User: What chemical problem does a nanobody face on odorant binding protein 35 from Cylas formicarius?

Target: MKYIIVLAATLAYATGAPVYTQEILDVHFACQNITEYFVPQTVFAQLEFQKVPPSDVDIPDNFDDHMFCMYSGLGFESDSGELDLAVAADKLKTLFVDPNNSAAIVSECAAPTQGLQDPVEVAGIFYFCTLPLYA

Starting nanobody: QVQLQESGGGLVQPGGSLRLSCAASGRTDDILYMSWFRQAPGKEREFVAVAFFSYDVTFYADSVQGRFTVSRDDAKNTVYLQMNSLKPEDTAVYYCAITTEETAGGGSAYWGQGTQVTVSA

This is the structural model for those sequences.
């Protein structure tokens, strides 16, 4: 009985929407205060909440710059485009349908970025690879 | 634990208005943001709106932009969804969800049980 009630409450959050931590929100809005990194919030709402395919979203040219600002601010992407997979897995896990898969998702999406020198390009590839696994 | 109670649903004619309420009780002093979702029969749950309290920013789905408005009453720990110019396609069960600092760390949110909105002649 007690576990059934708890499971009903927790089941709702597993299938509802990405869960954004205070740190993610703080970094996002800090990046949004920098003119070069500002992206209209409707773009994020379309991609992450409405689940509009990226090909149908008017994604601005600086989108990957914003994502680099995010990943640098969250502490897992370097200025040379290297990704700290353990930190990325920890910081992003609440965004995913199954947070327990965060390490596997991060590892899989970091693979296509290996050898790239442009941290902005790394951030974009990584973001769009992980996006379909957002809750 | 936070408990959510949605209310204000009902039957309304096209062009009409409804105001939904989502009252939160329990530990509510660390709410990060609140969302509205809806689910029509046979469809997947879809996003309606999100309000980020610390940043005083609200976003709406394209299908409701300009017709729906989120507001809040901090003294009552209540968030409202004002729905104007209602259409038959707005018929759904509407859910509120809140994310607190504590639930965000665990990858979760609190969800209400939903309130039915029916728009028909």
């Amino acid at each position: 009985m007690k576990y059934i009630i708890v499971l009903a409450a927790t089941l709702a959050y597993a299938t509802g929407a990405p869960v954004y931590t205070q740190e993610i929100l703080d970094v996002h809005f800090a990046c949004q205060n920098i003119t070069e990194y500002f992206v209209p919030q409707t773009v994020f709402a379309q991609l992450e909440f409405q689940k509009v395919p990226p090909s149908d979203v008017d994604i601005p040219d600086n989108f990957d710059d914003h994502m680099f600002c995010m990943y640098s601010g969250l502490g897992f992407e370097s200025d040379s485009g290297e990704l700290d997979l353990a930190v990325a897995a920890d910081k992003l896990k609440t965004l995913f349908v199954d947070p327990n898969n965060s390490a596997a998702i991060v590892s899989e999406c970091a693979a296509p970025t290996q050898g790239l020198q442009d941290p902005v390009e790394v951030a974009g590839i990584f973001y769009f690879c992980t996006l379909p696994l957002y809750a | 634990q936070v408990q959510l109670q949605e209310s204000g649903g009902g039957l309304v004619q096209p062009g009409g208005s409804l105001r939904l309420s989502c009252a939160a009780s329990g530990r509510t002093d660390d709410i990060l943001y609140m969302s509205w979702f809806r689910q029509a029969p046979g469809k997947e749950r879809e996003f309606v709106a999100v309000a980020f309290f610390s940043y005083d920013v609200t976003f709406y789905a394209d299908s409701v932009q300009g017709r729906f408005t989120v507001s809040r009453d901090d003294a009552k720990n209540t968030v409202y969804l004002q729905m104007n110019s209602l259409k038959p396609e707005d018929t759904a069960v509407y859910y509120c969800a809140i994310t607190t600092e504590e639930t965000a760390g665990g990858g979760s949110a609190y969800w209400g049980q939903g309130t039915q909105v029916t728009v028909s002649a």

Expert: The site spans helices and a loop, mixing greasy side chains (Leu25, Phe29, Phe49) with polar ones (Gln22, Asp26, Gln41). A binder has to cover the former without leaving the latter buried and short of hydrogen bonds. All structures and outcomes here are computed, not measured. Numbering runs sequentially along each chain, without an antibody scheme, and each variant is compared with its parent, the best design so far.

User: Binder Phe59, in CDR2, rests against target Gln41, while Gly107, in CDR3, grazes target Tyr13, Val19 and Thr94. Following Phe59→Gly and Gly107→Tyr, how does predicted binding compare with the parent's?

Expert: It is predicted to be worse, so the parent stays. The variant has no reliable pose from which to read contacts. Glycine may loosen the backbone, or tyrosine may crowd the target, but the two effects cannot be separated.

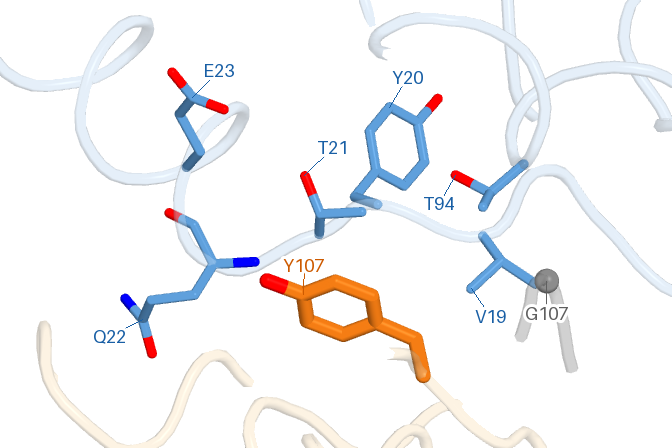
Gly107→Tyr overlaid on the parent's pose, with the old residue gray, the new one orange, and target residues including Val19, Thr21 and Thr94 blue. Only one of the repeated predictions is pictured each time, with dashes for its possible hydrogen bonds; a bond that most other predictions lack is treated as absent in the text.

User: In CDR3, Glu101 only brushes target Gln22, and Ala109 target Tyr13. If we make Glu101→Leu and Ala109→Asp, do we lose predicted affinity?

Expert: Yes, it falls sharply, and the binder's placement becomes uncertain. Such faint contacts don't explain the loss, though relocating a negative charge might alter the loop's shape.

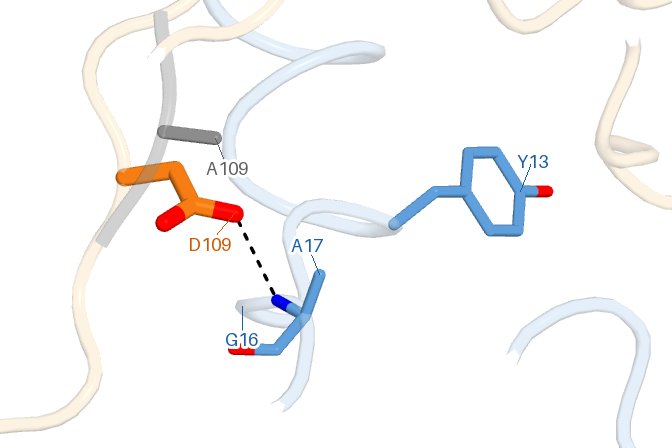
Ala109→Asp with target Tyr13, Gly16 and Ala17.

User: Tyr55, in CDR2, lies against target Leu25 and Phe29 and hydrogen-bonds to Asp26. How would you describe the impact of Tyr55→Leu?

Expert: Strongly negative, according to the prediction, with no convincing complex. Leucine is still hydrophobic but has neither ring nor hydroxyl. Tyrosine probably suits this spot because it serves both the greasy patch and the neighbouring carboxylate.

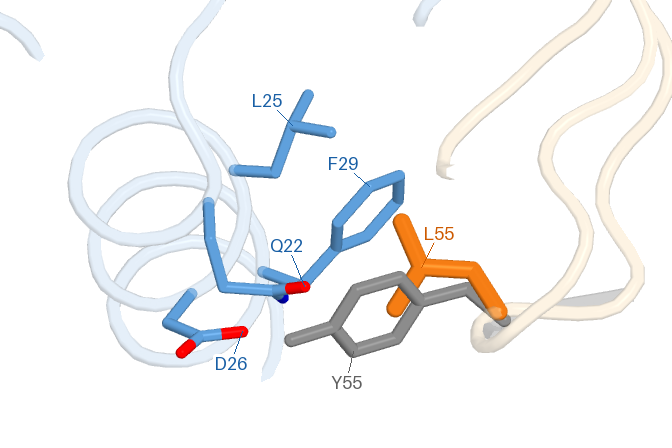
Tyr55→Leu on the parent's pose, beside target Leu25, Asp26 and Phe29.

User: Leu32, in CDR1, sits against target Gln22 and Leu25. Is Leu32→Gly something I'd regret ordering?

Expert: Probably; modelled binding gets much worse, and no dependable pose emerges. Glycine removes the side chain covering that part of the helix and makes the loop more flexible, either of which could account for the loss.

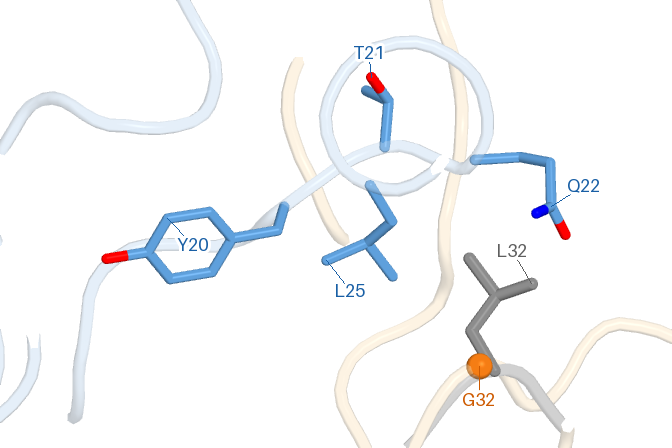
Leu32→Gly on the parent's pose, near target Gln22 and Leu25.

User: Phe52, also in CDR2, shares target Leu25 and Phe29 with binder Tyr55. In deciding what to keep, should we expect Phe52→Glu with Tyr55→Ser to bind worse than the parent?

Expert: Yes, far worse in the prediction, and the new contacts are uncertain. Two rings over a hydrophobic patch give way to a charge and a short polar group. That likely leaves the patch poorly covered, and glutamate is costly to remove from water.

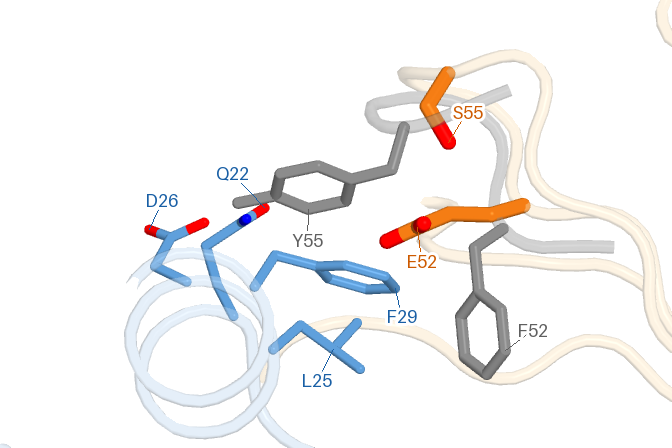
Phe52→Glu and Tyr55→Ser on the parent's pose, facing target Leu25, Asp26 and Phe29.

User: Ala104, in CDR3, contacts target Thr21. Is weaker binding predicted for Ala104→Pro together with Tyr55→Leu, at the position facing target Leu25, Asp26 and Phe29?

Expert: Yes, much weaker binding is predicted, without a trustworthy pose. Tyr55→Leu does great damage alone, so this shows only that proline fails to rescue it.

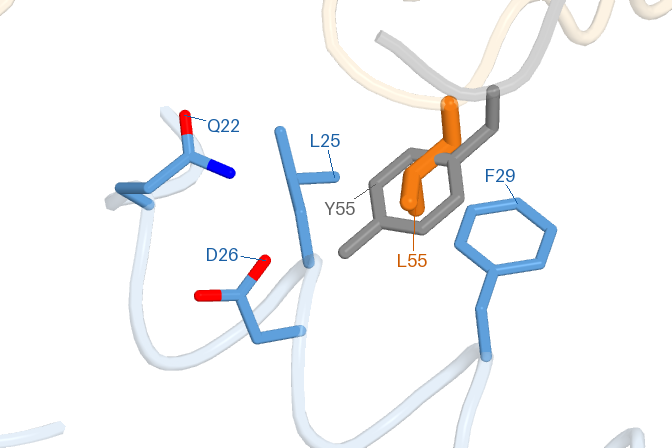
Tyr55→Leu with target Gln22, Leu25, Asp26 and Phe29.

User: Tyr55→Lys replaces the binder's partner for target Asp26, and Gly107→Val enlarges a residue skimming target Tyr13, Val19 and Thr94. How does this variant compare with the parent?

Expert: It is predicted to bind far worse and cannot be placed with confidence. Lysine could in principle pair with Asp26, but it may be a poor substitute for the ring's packing. Valine could also strain CDR3.

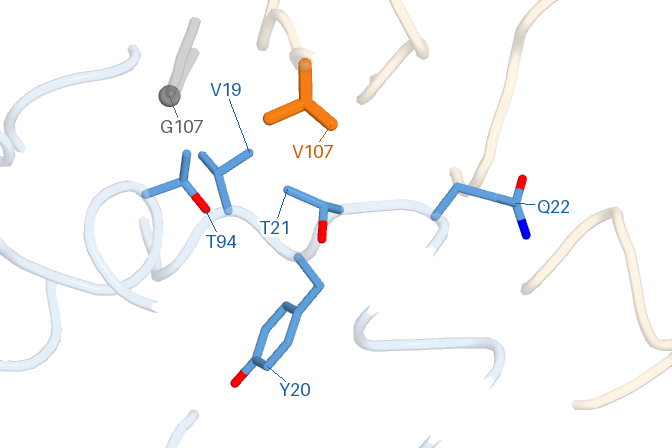
Gly107→Val on the parent's pose, near target Val19, Thr21 and Thr94.

User: Tyr33, in CDR1, contacts target Tyr20 and Leu25 and hydrogen-bonds to the Tyr20 backbone. Binder Ser108 leans on target Tyr13, which binder Ala109 just reaches. If we make Tyr33→Trp, Ser108→Asp and Ala109→Ile, do we lose predicted affinity?

Expert: Yes, a great deal, and the bound arrangement is unclear. Tryptophan is bulkier and lacks tyrosine's hydroxyl, so it may miss the backbone bond, although the CDR3 mutations could share the blame.

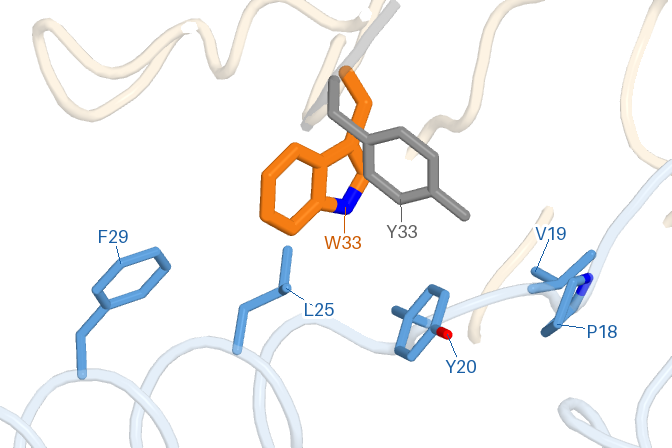
Tyr33→Trp on the parent's pose, beside target Pro18, Tyr20 and Leu25.

User: What is the impact of Phe59→Ser, Gly107→Phe and Ser108→Val? In the parent, position 59 meets target Gln41, 108 meets Tyr13, and 107 grazes Tyr13, Val19 and Thr94.

Expert: Positive, most likely: predicted binding improves, and this variant becomes the parent. The pose shifts, with binder Phe107 against target Thr21 and Gln22, and Ser59 lightly touching target Gln41, Thr42 and Ala45. Binder Val108 has no consistent contact, and framework Trp111 loses target Ala12. Serine may suit its largely polar neighbours, but this comparison cannot credit any one mutation.

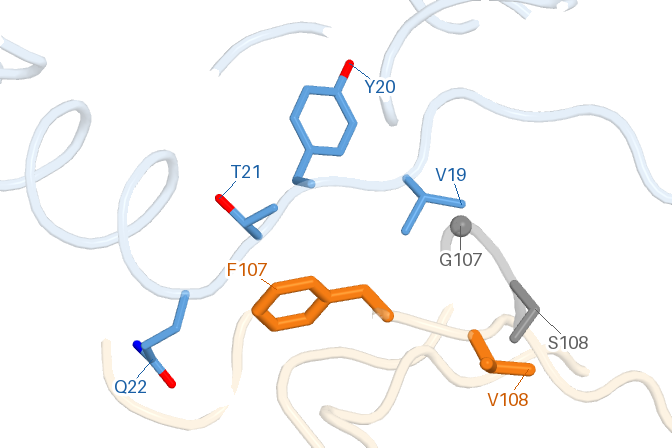
Gly107→Phe and Ser108→Val near target Val19, Thr21 and Gln22, with the old binder overlaid on the new pose.

User: Ser59→Phe and Phe107→Gly would alter the light contact around target Gln41 and the packing against Thr21 and Gln22. Would I regret ordering that pair?

Expert: Probably; computed binding drops steeply, with no reliable pose. This variant is the starting sequence plus Ser108→Val, so valine alone does not appear to deliver the gain.

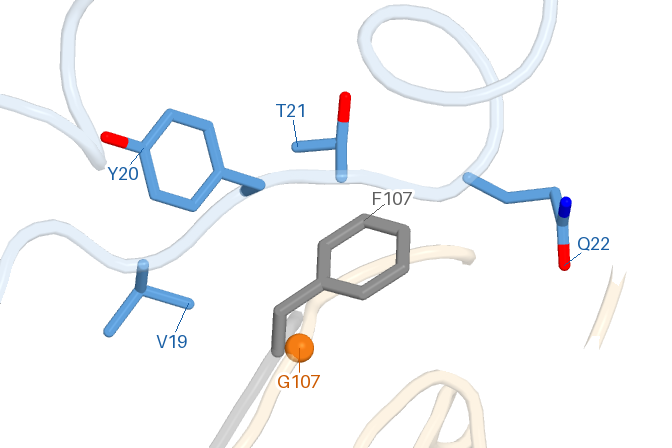
Phe107→Gly on the parent's pose, beside target Thr21 and Gln22.

User: Binder Ser59 sits at the edge of target Gln41, Thr42 and Ala45. For our shortlist, should we expect Ser59→Phe alone to bind worse than the parent?

Expert: Yes, it is predicted to be far worse, and its contacts cannot be assigned. This isolates position 59. The starting design accommodates phenylalanine, but the shifted pose plausibly leaves too little room for it.

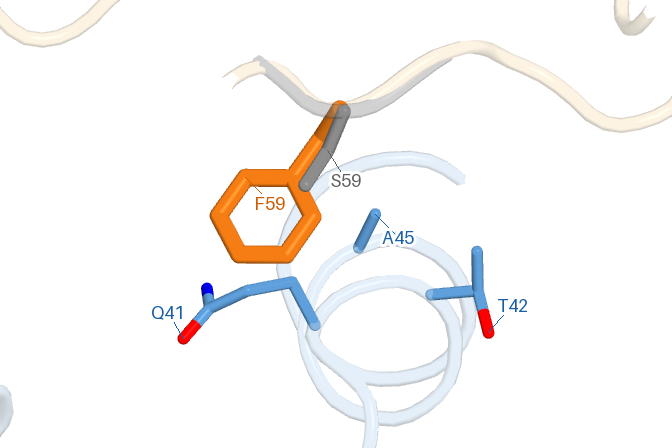
Ser59→Phe on the parent's pose, facing target Gln41, Thr42 and Ala45.

User: Binder Tyr33 now hydrogen-bonds to the backbone of target Pro18 and Tyr20, while Phe52 and Tyr55 cover target Leu25 and Phe29. Is weaker binding expected with Tyr33→Gln, Phe52→Val and Tyr55→His?

Expert: Yes, much weaker binding is predicted, and no credible complex emerges. Glutamine and histidine can still form hydrogen bonds, but all three replacements are smaller and probably sacrifice reach and hydrophobic cover. Their separate costs are unknown.

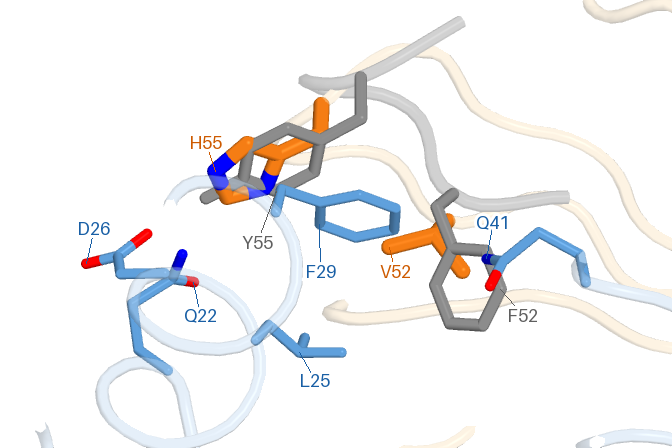
Phe52→Val and Tyr55→His with target Leu25, Asp26, Phe29 and Gln41.

User: Binder Phe107 rests on target Thr21 and Gln22. Following Phe107→Gly alone, how does the variant compare with the parent?

Expert: It is predicted to bind far better and becomes the parent, keeping Ser59 and Val108. The pose shifts again, and Gly107 only skims target Val19 and Thr94. Elsewhere, binder Tyr55 adds packing against target Asp26 and a hydrogen bond to its backbone, while binder Glu101 settles against target Gln22. The ring, despite making contacts of its own, may hold the binder away from a better fit.

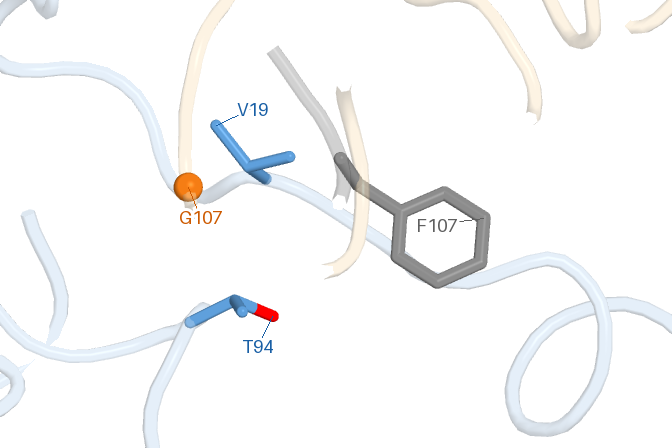
Phe107→Gly near target Val19 and Thr94, with the old binder overlaid on the new pose.

User: Binder Ser59 still brushes target Gln41, Thr42 and Ala45, and Val108 just reaches target Val19. If we make Ser59→Phe and Val108→Ala, do we lose predicted affinity?

Expert: Yes, it falls heavily, leaving the pose in doubt. That fits the idea of crowding at position 59, though alanine's part is not isolated.

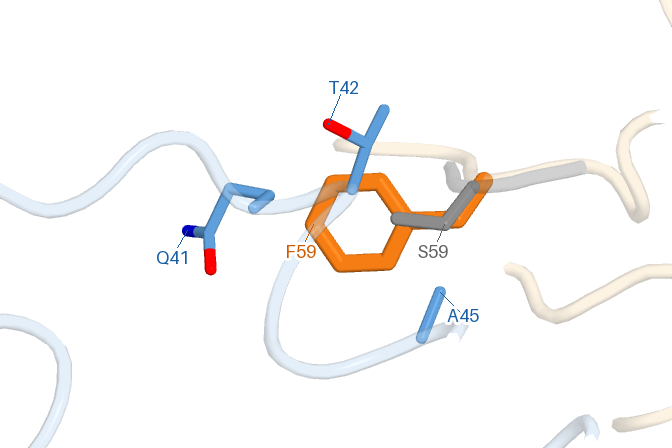
Ser59→Phe with target Gln41, Thr42 and Ala45.

User: Gly105, in CDR3, lightly touches target Thr21, Lys93 and Thr94. How would you describe the impact of Gly105→Asp together with Ser59→Thr, beside target Gln41, Thr42 and Ala45?

Expert: Positive, by the prediction, and both mutations pass into the new parent. Thr59 packs against target Gln41 and Thr42, whereas Asp105 only grazes target Thr21 and Thr94. Binder Trp111 gains contact with target Gly16, and binder Asp62 loses a backbone hydrogen bond to target Gln50. Threonine's extra methyl may fill space that serine leaves open, but aspartate could contribute too.

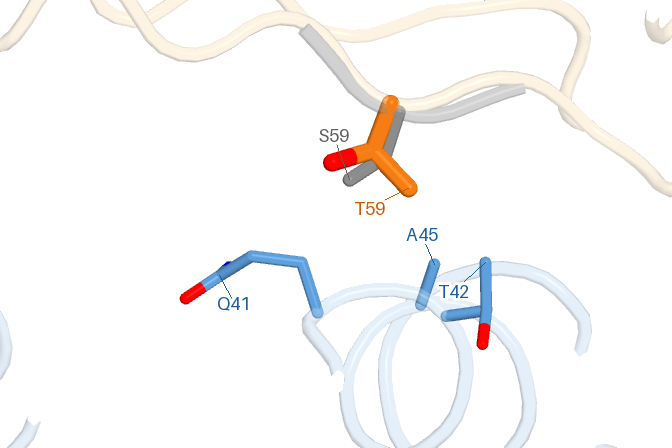
Ser59→Thr with target Gln41, Thr42 and Ala45.

User: Binder Tyr33 holds the backbone of target Pro18 and Tyr20 and contacts Leu25, while Gly107 skims target Val19 and Thr94. Would I regret ordering Tyr33→Met with Gly107→Tyr?

Expert: Probably; modelled binding is much worse, with no secure placement. Methionine cannot donate a side-chain hydrogen bond, and a ring at 107 may again obstruct the fit. Either could be responsible.

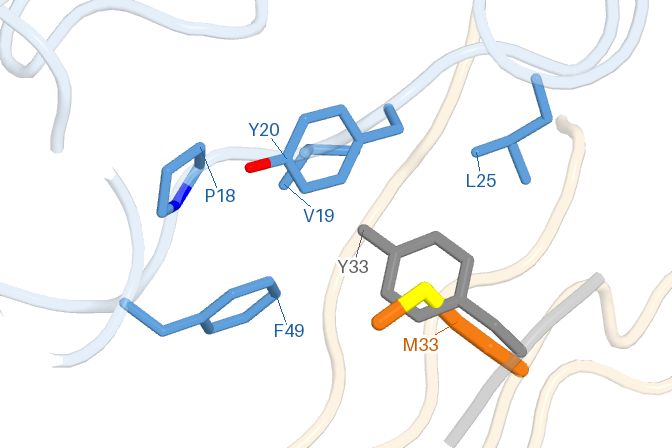
Tyr33→Met on the parent's pose, near target Pro18, Tyr20 and Leu25.

User: Binder Leu32 contacts target Gln22 and Leu25, Tyr55 engages target Leu25, Asp26 and Phe29, and Gly107 brushes target Val19 and Thr94. In choosing what to keep, should we expect Leu32→Ser, Tyr55→Gln and Gly107→Tyr together to bind worse?

Expert: Yes, far worse in the prediction, so the parent stays. The new contacts are uncertain, but the variant likely combines lost cover over target Leu25 with unwelcome bulk in CDR3.

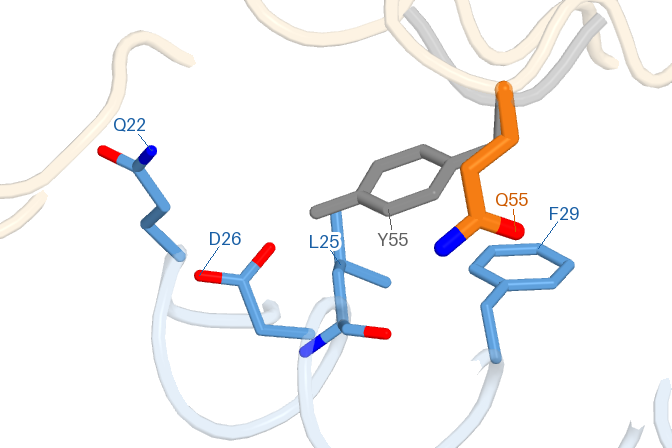
Tyr55→Gln on the parent's pose, beside target Leu25, Asp26 and Phe29.

User: Which design comes out best overall?

Expert: The one carrying Phe59→Thr, Gly105→Asp and Ser108→Val: QVQLQESGGGLVQPGGSLRLSCAASGRTDDILYMSWFRQAPGKEREFVAVAFFSYDVTTYADSVQGRFTVSRDDAKNTVYLQMNSLKPEDTAVYYCAITTEETADGGVAYWGQGTQVTVSA

It is predicted to bind far better than the start, and its interface is modelled with confidence.

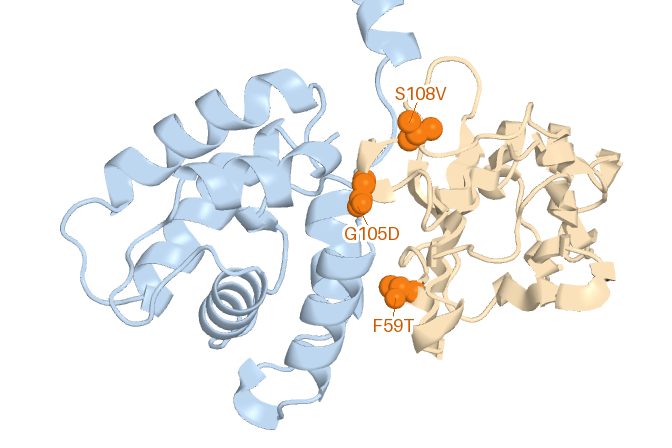
The final complex, with the target pale blue, the binder pale orange and the side chains that differ from the start as orange spheres.

User: What does this target want from a binder?

Expert: The predictions favor hydrophobic cover over target Leu25 and Phe29, supplied by binder Leu32, Tyr33, Phe52 and Tyr55. The tyrosines also make hydrogen bonds, Tyr55 to target Asp26 and Tyr33 to the target's loop backbone. Single mutations support keeping Leu32 and Tyr55, while the case for Tyr33 and Phe52 rests on contacts and combined mutations.

Binder Phe37, Phe47 and Val50 surround target Phe49, Arg45 hydrogen-bonds to the backbone of target Thr15 and Gly16, and Asp62 to target Gln46, though no variant tests these positions.

Elsewhere on the binder, the predictions favor a small hydroxyl-bearing side chain at 59 and glycine at 107. Asp105 and Val108 belong to the best design, but neither has a demonstrated benefit of its own. The changes to avoid are shrinking or charging the central hydrophobic residues and placing rings at 59 or 107, where extra local contact appears to cost a better overall fit.